# Nanobody changes against 3-dehydroquinate dehydratase

The target is 3-dehydroquinate dehydratase from the Terrabacteria group. Everything said here about structure and binding is inferred by computation; none of it has been observed in an experiment.

Target sequence: MKIAIIHGPNLNMLGKRSKEHYGILTLDEICDMIIEKFPSVDFIFFQSNHEGQIIDFIQDVYVDGLVINAGAYTHTSIAIRDALEILTIPKIEVHLSNIYLREPFRHTNYIKDVVLKTFYGEKELSYLKGIQFLVEKIQEIK

Starting nanobody, the first incumbent: QVQLQESGGGLVQAGGSLRLSCAASGNSYYIYRLGWYRQAPGKEREFVAAITRLGRTEYADSVKGRFTISRDNAKNTVYLQMNSLKPEDTAVYYCASGGTLYWGQGTQVTVSS

This is the structural model for those sequences.
Amino acid sequence: MKIAIIHGPNLNMLGKRSKEHYGILTLDEICDMIIEKFPSVDFIFFQSNHEGQIIDFIQDVYVDGLVINAGAYTHTSIAIRDALEILTIPKIEVHLSNIYLREPFRHTNYIKDVVLKTFYGEKELSYLKGIQFLVEKIQEIK
Amino acid sequence: QVQLQESGGGLVQAGGSLRLSCAASGNSYYIYRLGWYRQAPGKEREFVAAITRLGRTEYADSVKGRFTISRDNAKNTVYLQMNSLKPEDTAVYYCASGGTLYWGQGTQVTVSS
């Protein structure tokens, strides 16, 4: 089973951002936790600050399922939304923070309607819950 | 998307040592986990060792205590130090990224008795 995990802008700076919103773990530590929890899954981890590179990755990826945390592009990028919509594989969205308890401009989510489910507000645990849901969905299809 | 280049293979006598290198490159790729697989003639490709960006290592039982994997994150390069080599270590050694999603071209290791 192969799963791609996409991280958008500034997520490479985890550990140096607001602890209240993002927790204390670095991106490397989150990735390590994911591998430890799901040792039978082949993960590809991707991070970019560039909208076009995220789109190009989505177009070229060949996996059984996809996890996306698009960062700020969640609230602004119809282009990423449209790229995700082309994929017929199961997809889920993750956020570290509860975006609905933050600034009003974070309440718009262009990704939610092209994924199966959004997991948010539990920091790194949102990833574990999201990936578990995605693994079960991939297995149900088979 | 990810390009993997192996080096350091060659011919060595049993009990000898070799050091393999794998340089990884690619556009904006977060290369978290890098590893080595090997394939002997007429056999399936098998796991050898892997290392994460945080330095967590994993080894196949057949190489524990003889092989050491290490990584330079600044260079996106992984190293496999192979000591106490045996004829059964003879194989093509492949670098891999994203579990088994991306592969290098392989480097031949031949251990003579």

## Y29S

For this binder, Y29S is predicted to be binding-neutral, and the incumbent stays as it is. Position 29 is in CDR1. In the incumbent, the binder's Y29 rests its ring against the target's F46 and F57. The mutant's S29 only grazes the target's Q47, and elsewhere the binder's R56 loses a salt bridge with the target's E36. A likely reason for the small effect is that Y29 has only a modest contact to lose in this version of the interface.

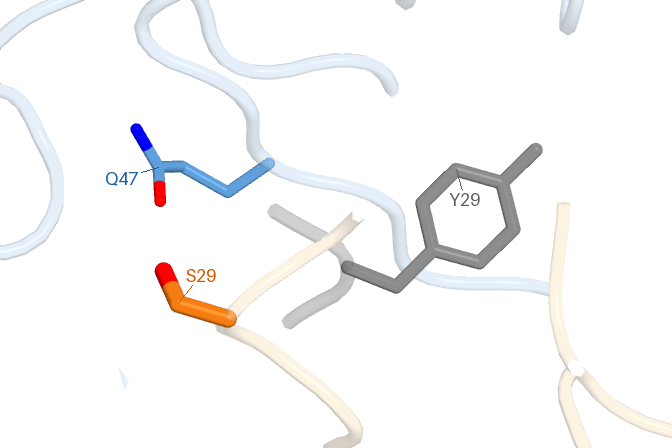
Y29S near target residue Q47, with the old binder laid onto the new pose; the old side chain is gray, the new one orange and the target blue. The close-ups each come from a single predicted structure, whose polar contacts are dashed; some don't hold up in repeat predictions, and the text doesn't count them.

## S28T

It seems that S28T, when placed in the incumbent, is inconsequential for predicted binding, so the incumbent is kept. The binder's S28, also in CDR1, sits against the target's F46 and hydrogen-bonds to its Q53. T28 holds no lasting contact with the target, and the neighboring Y29 and Y30 lose their packing on F46, with Y30 also leaving F45. The contacts alone would suggest a cost, and they don't explain why none is predicted.

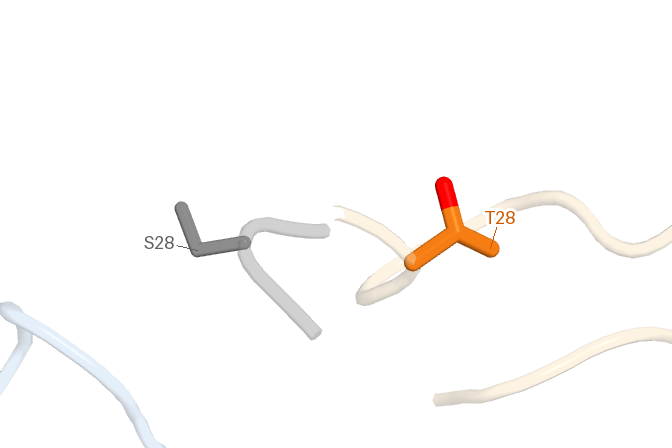
S28T, with the old binder laid onto the new pose; no target residue is close enough to be drawn.

## Y32D

Mutant: Y32D; predicted classification: affinity-reducing. The change is dropped. In the incumbent, the binder's Y32 in CDR1 lies against the target's D28, C31, D32, I35 and F45, with hydrogen bonds to D28 and D32. For the mutant, the model doesn't settle on a trustworthy arrangement, so there are no new contacts to describe. Aspartate gives up the aromatic ring and would put a negative charge beside two target acids, which probably explains the loss.

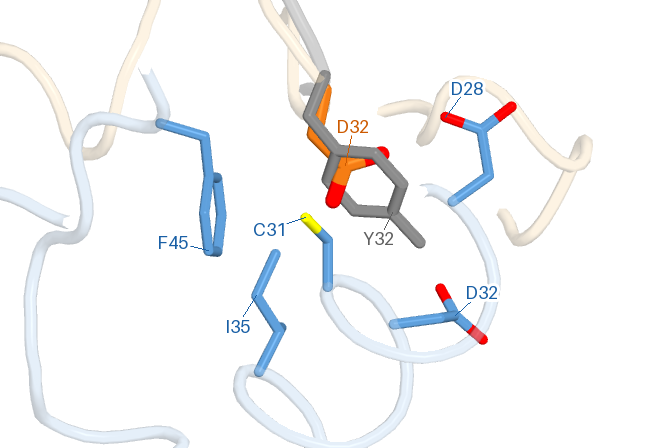
Y32D near target residues D28, C31, D32, I35 and F45, with the mutant laid onto the earlier design's pose.

## L101E

Carrying L101E, the binder is predicted to attach to the target more firmly, and the mutant becomes the incumbent. Position 101 is in CDR3, where both the old leucine and the new glutamate pack on the target's I44. The differences lie in CDR1: the binder's N27 now packs on F46 and hydrogen-bonds to the backbone of Q47, and Y29 reaches L27. In exchange, Y30 loses its packing on L27 and F45 and a hydrogen bond to D28. The contact at position 101 itself doesn't explain the gain; the CDR1 shift may contribute.

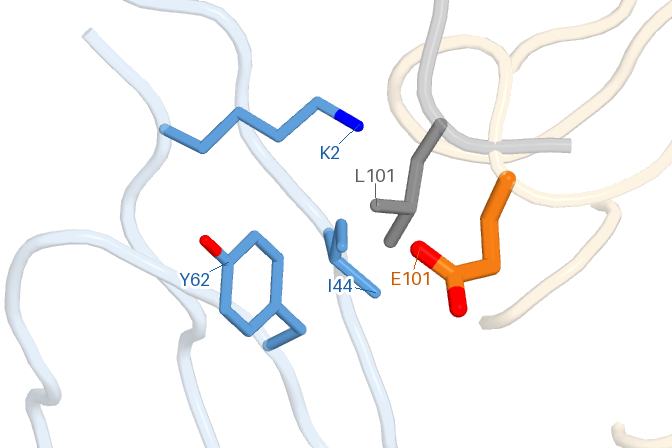
L101E near target residues K2, I44 and Y62.

## G99A

The predicted affinity flag for G99A is flat, so G99 stays in the incumbent. This CDR3 glycine only skims the target's D42 and F43. With alanine, the binder's backbone at position 99 hydrogen-bonds to the target's K2, and the residue packs on K2, D42 and I44. The extra contacts bring no predicted benefit, and nothing in them shows why.

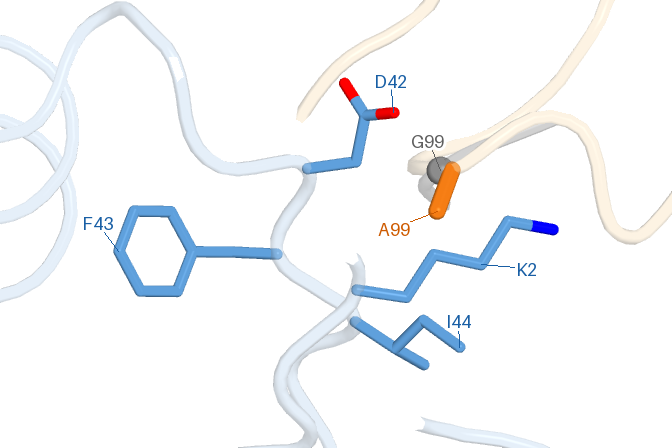
G99A near target residues K2, D42, F43 and I44.

## T100K

Where T100K is made, this binder's predicted affinity climbs, and the mutant is the new incumbent. The binder's T100 in CDR3 lies loosely beside the target's K2 and D42. K100 also makes only light contact with D42, but the neighboring G99 now forms backbone hydrogen bonds to D42 and to the backbone of F43. A positive lysine near a negative aspartate is a plausible source of attraction, though the clearer new contacts belong to G99.

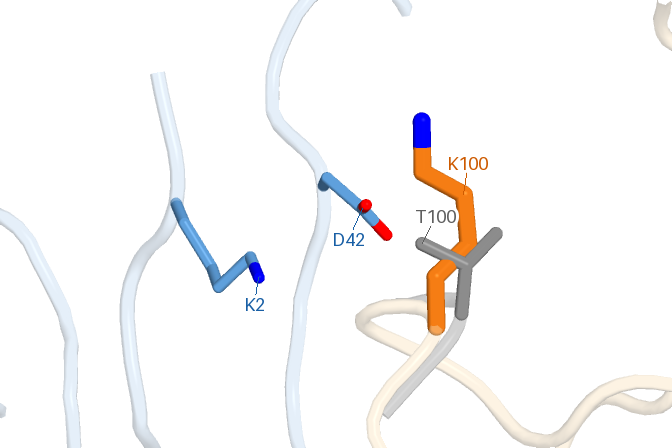
T100K near target residues K2 and D42.

## G98N

For this binder, G98N is predicted to hinder binding, and the incumbent keeps G98. This CDR3 glycine lies close to the target's D42, F43 and I44 without packing firmly on them. N98 touches F43, I44 and F45 just as lightly, while G99 loses its backbone hydrogen bond to D42. The larger asparagine side chain may disturb the way this stretch of CDR3 lies along the target.

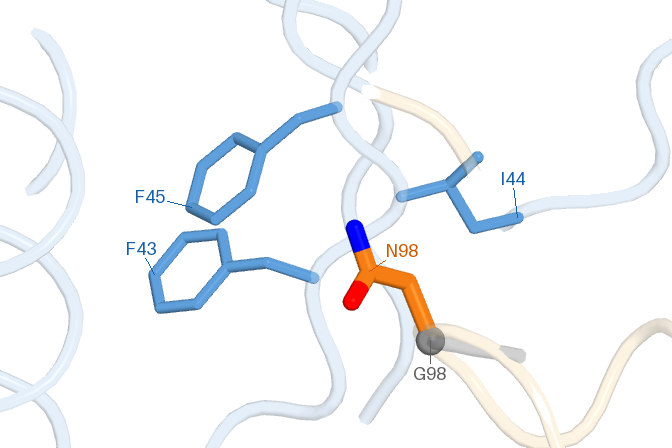
G98N near target residues F43, I44 and F45.

## Y30L

It seems that Y30L, when placed in the incumbent, is favorable to predicted binding, and it is carried forward. In CDR1, the binder's Y30 packs on the target's I44, F46 and F57 while its backbone pairs with that of F45. L30 keeps the backbone pairing but packs on F46 alone, and R56 gives up a salt bridge with E36. The mutant therefore makes fewer listed contacts yet is expected to bind better, which the contacts don't explain. They do suggest that the tyrosine ring isn't needed here.

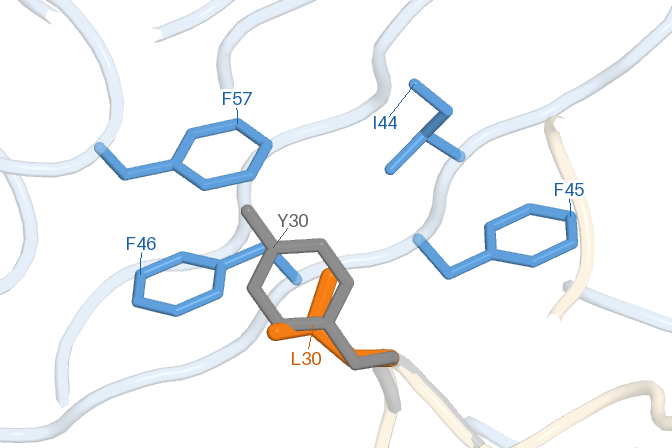
Y30L near target residues I44, F45, F46 and F57.

## R53F

Mutant: R53F; predicted classification: strongly affinity-reducing. The change is rejected. In the incumbent, the binder's R53 in CDR2 forms a salt bridge with the target's D28. With phenylalanine, the model gives no arrangement reliable enough to read contacts from. The likely reason is loss of the positive charge: a neutral aromatic ring can't replace a salt bridge to an acid.

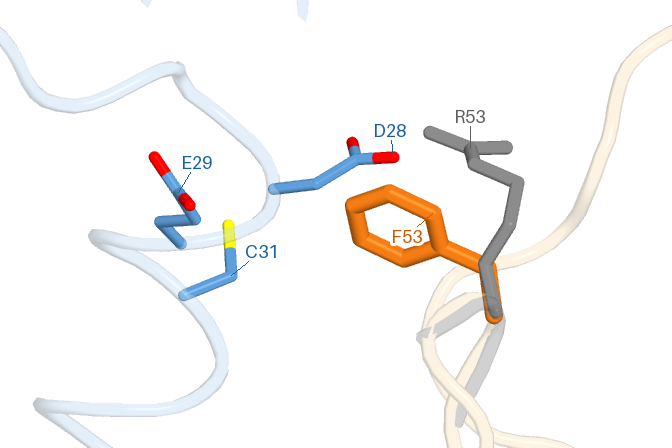
R53F near target residues D28, E29 and C31, with the mutant laid onto the earlier design's pose.

## L30S

Carrying L30S, the binder is predicted to attach to the target with equal firmness, so the incumbent keeps L30. The leucine packs on the target's F46, and its backbone pairs with the backbone of F45. Serine retains that pairing, loses the packing, and adds a side-chain hydrogen bond to the backbone of F45. Elsewhere, the binder's R33 packs on I35. The new polar contact may offset the lost greasy one, and the backbone pairing is common to tyrosine, leucine and serine at this position.

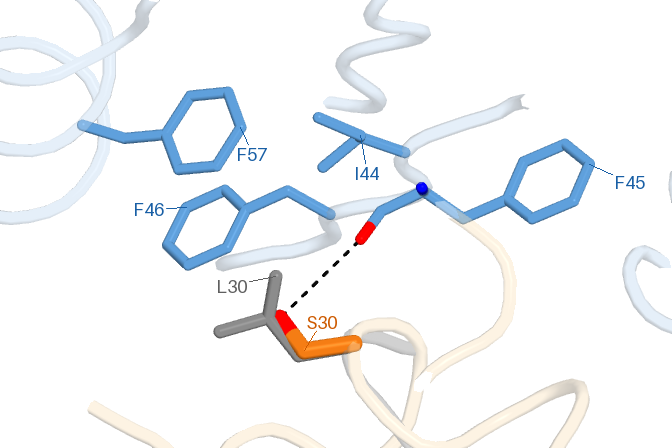
L30S near target residues I44, F45, F46 and F57.

## E101L

The predicted affinity flag for E101L is flat, and E101 remains in the incumbent. This change restores the starting residue in CDR3, now alongside K100 and L30. Leucine and glutamate both pack on the target's I44. The earlier predicted advantage of glutamate doesn't reappear in reverse, so it may have depended on the rest of the binder at that stage.

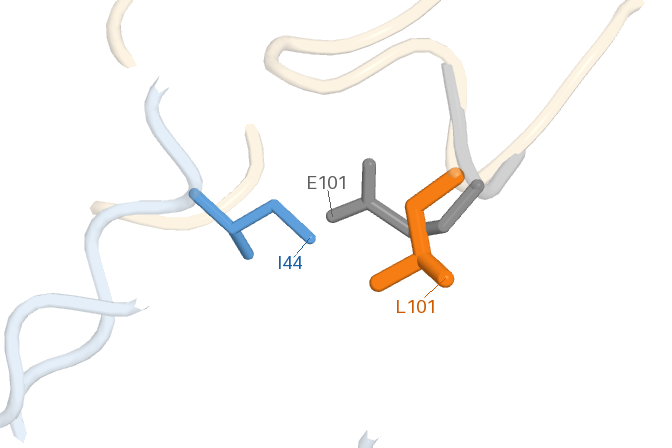
E101L near target residue I44.

## E101Q

Where E101Q is made, this binder's predicted affinity is preserved, and the incumbent stands. Q101 is similar in size to glutamate but uncharged, and it too packs on the target's I44. The binder's R56 also gains a salt bridge with E36, without any predicted improvement. Since neutral side chains do as well here, a negative charge at position 101 doesn't seem to be required.

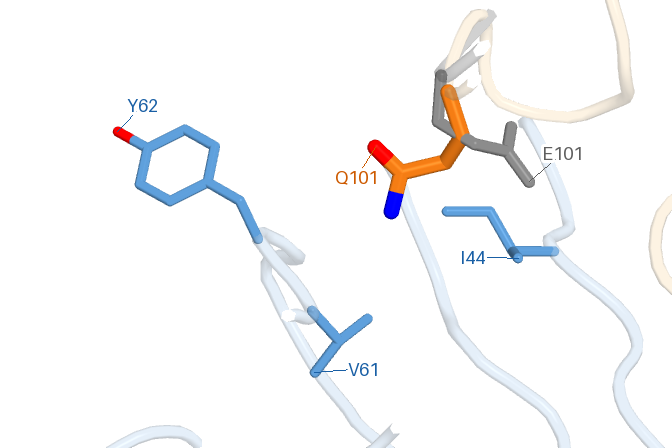
E101Q near target residues I44, V61 and Y62.

## Y29T

For this binder, Y29T is predicted to hinder binding severely, and the incumbent keeps Y29. The tyrosine now has a much larger role than in the starting design: it packs on the target's L27, D28, C31, F45, F46 and Q47 and hydrogen-bonds to D28. T29 keeps only F45, F46 and Q47. R56 gains salt bridges with D32 and E36, but it and T52 stop packing on D32. Threonine is probably too small, and lacks the aromatic ring, to cover the same surface.

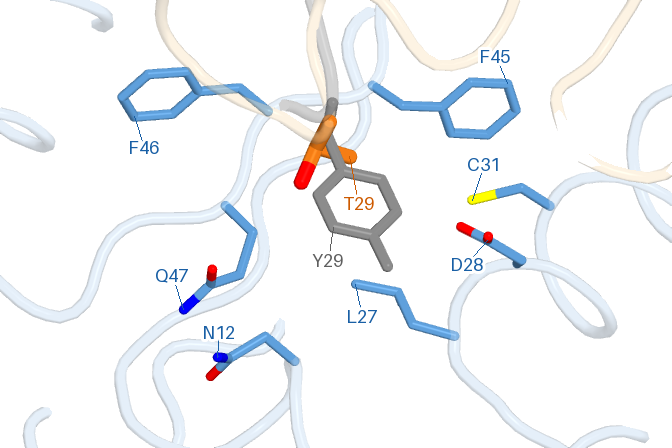
Y29T near target residues N12, L27, D28, C31, F45, F46 and Q47.

## N27H

It seems that N27H, when placed in the incumbent, is inconsequential for predicted binding, so N27 stays. In CDR1, the binder's N27 packs on the target's F46, and its side chain hydrogen-bonds to the backbone of Q47. H27 retains both contacts and also packs on Q47. R33 gains packing on I35, and K100 on D42. Both side chains are polar and can make the same hydrogen bond, which fits the flat result.

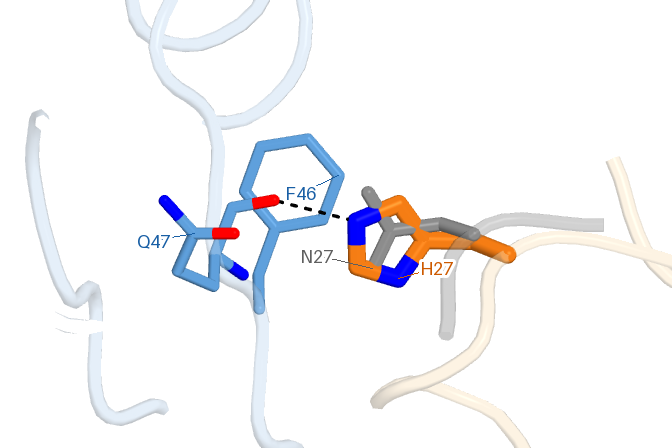
N27H near target residues F46 and Q47.

## G98S

Mutant: G98S; predicted classification: affinity-neutral. The incumbent retains G98. Serine brushes the target's D42, F43 and I44, much as glycine does with F43 and I44. R56 gains a salt bridge with E36, while G99 loses its backbone pairing with F43. Serine is smaller than asparagine, so this CDR3 position may tolerate a little bulk but not much.

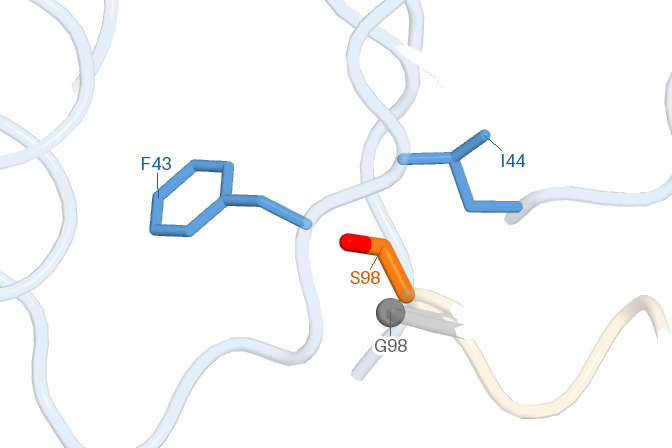
G98S near target residues F43 and I44.

## L54Y

Carrying L54Y, the binder is predicted to attach to the target far less firmly, and the change is dropped. The binder's L54 in CDR2 packs on the target's D28, E29 and D32. Y54 keeps all three contacts and adds a hydrogen bond to E29, while K100 in CDR3 loses its salt bridge with D42. The local contacts don't account for such a large loss; the tyrosine's extra size may be hard to fit, but that is tentative.

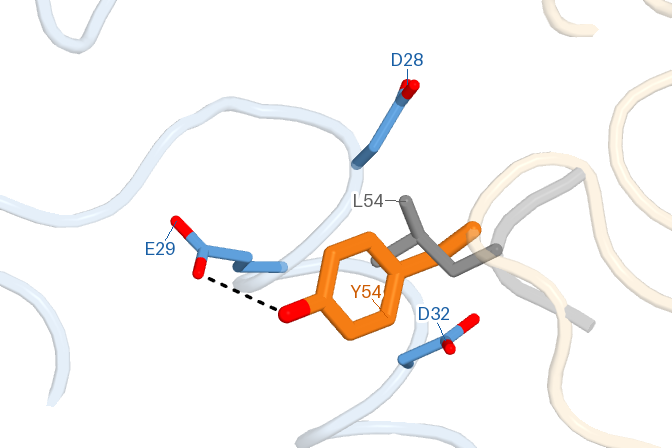
L54Y near target residues D28, E29 and D32.

## Y29S in the current incumbent

The predicted affinity flag for Y29S, now alongside L30, K100 and E101, is sharply down, and Y29 is kept. The same change was neutral in the starting design, where Y29 touched little. Here S29 keeps packing on the target's F45, F46 and Q47 but loses L27, D28 and C31, along with the hydrogen bond to D28. New bonds from Y32 to the backbone of D32 and from R56 to E36 don't compensate. As with threonine, the small side chain probably leaves too much of the tyrosine's contact surface empty.

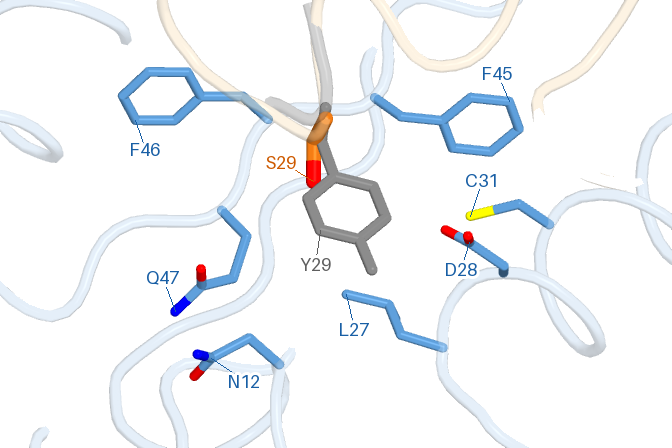
Y29S near target residues N12, L27, D28, C31, F45, F46 and Q47.

## Y32R

Where Y32R is made, this binder's predicted affinity slips badly, and the incumbent keeps Y32. The tyrosine packs on the target's D28, C31, D32, I35 and F45 and hydrogen-bonds to D28 and D32. R32 forms salt bridges with both acids but loses packing on D32 and I35, and Y29 lets go of D28 and C31. Aspartate and arginine carry opposite charges and both fare worse, so the shared loss of the aromatic ring is the likelier cause.

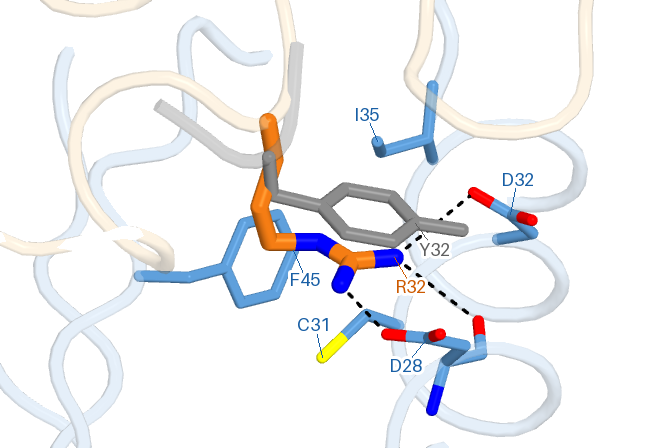
Y32R near target residues D28, C31, D32, I35 and F45.

## The overall best

The last incumbent is the overall best. It carries Y30L, T100K and L101E, and is predicted to bind far better than the starting design.

Final nanobody: QVQLQESGGGLVQAGGSLRLSCAASGNSYLIYRLGWYRQAPGKEREFVAAITRLGRTEYADSVKGRFTISRDNAKNTVYLQMNSLKPEDTAVYYCASGGKEYWGQGTQVTVSS

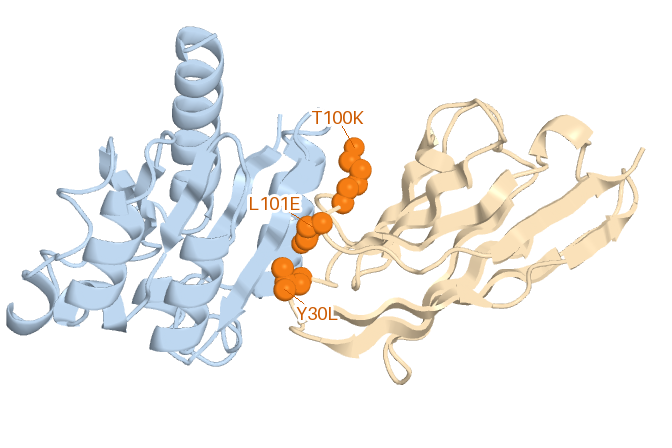
The whole final complex, with the target pale blue, the binder pale orange and the side chains that differ from the start as orange spheres.

## What this target wants from a binder

The predictions favor a binder that sets aromatic and positively charged side chains against a target surface combining greasy residues (L27, I35, F45, F46) with acids (D28, D32, E36, D42).

In CDR1, Y29 and Y32 carry much of the interface. Both favor a tyrosine, which can pack and hydrogen-bond at once. Small residues at 29 are costly once the loop is seated as in the final design, though serine was harmless at the start. At 32, neither an acid nor a base substitutes for the ring. Position 30 is more forgiving: leucine improves on tyrosine, and serine matches leucine. Position 27 accepts asparagine or histidine.

In CDR2, R53 should stay positive to meet D28, and L54 is best left as leucine, although only one replacement was tried at each. R56 faces D32 and E36, but its salt bridges come and go without tracking the predicted outcome, and it was never changed itself.

In CDR3, lysine at 100 suits the acidic D42. Position 98 should stay small, as glycine or serine, and 99 accepts glycine or alanine. Position 101 needs contact with I44 more clearly than any particular charge: glutamate helped when introduced, yet leucine and glutamine later did equally well.

Above all, the value of a change depends on the binder around it, so a neutral result is worth checking again after the incumbent moves on.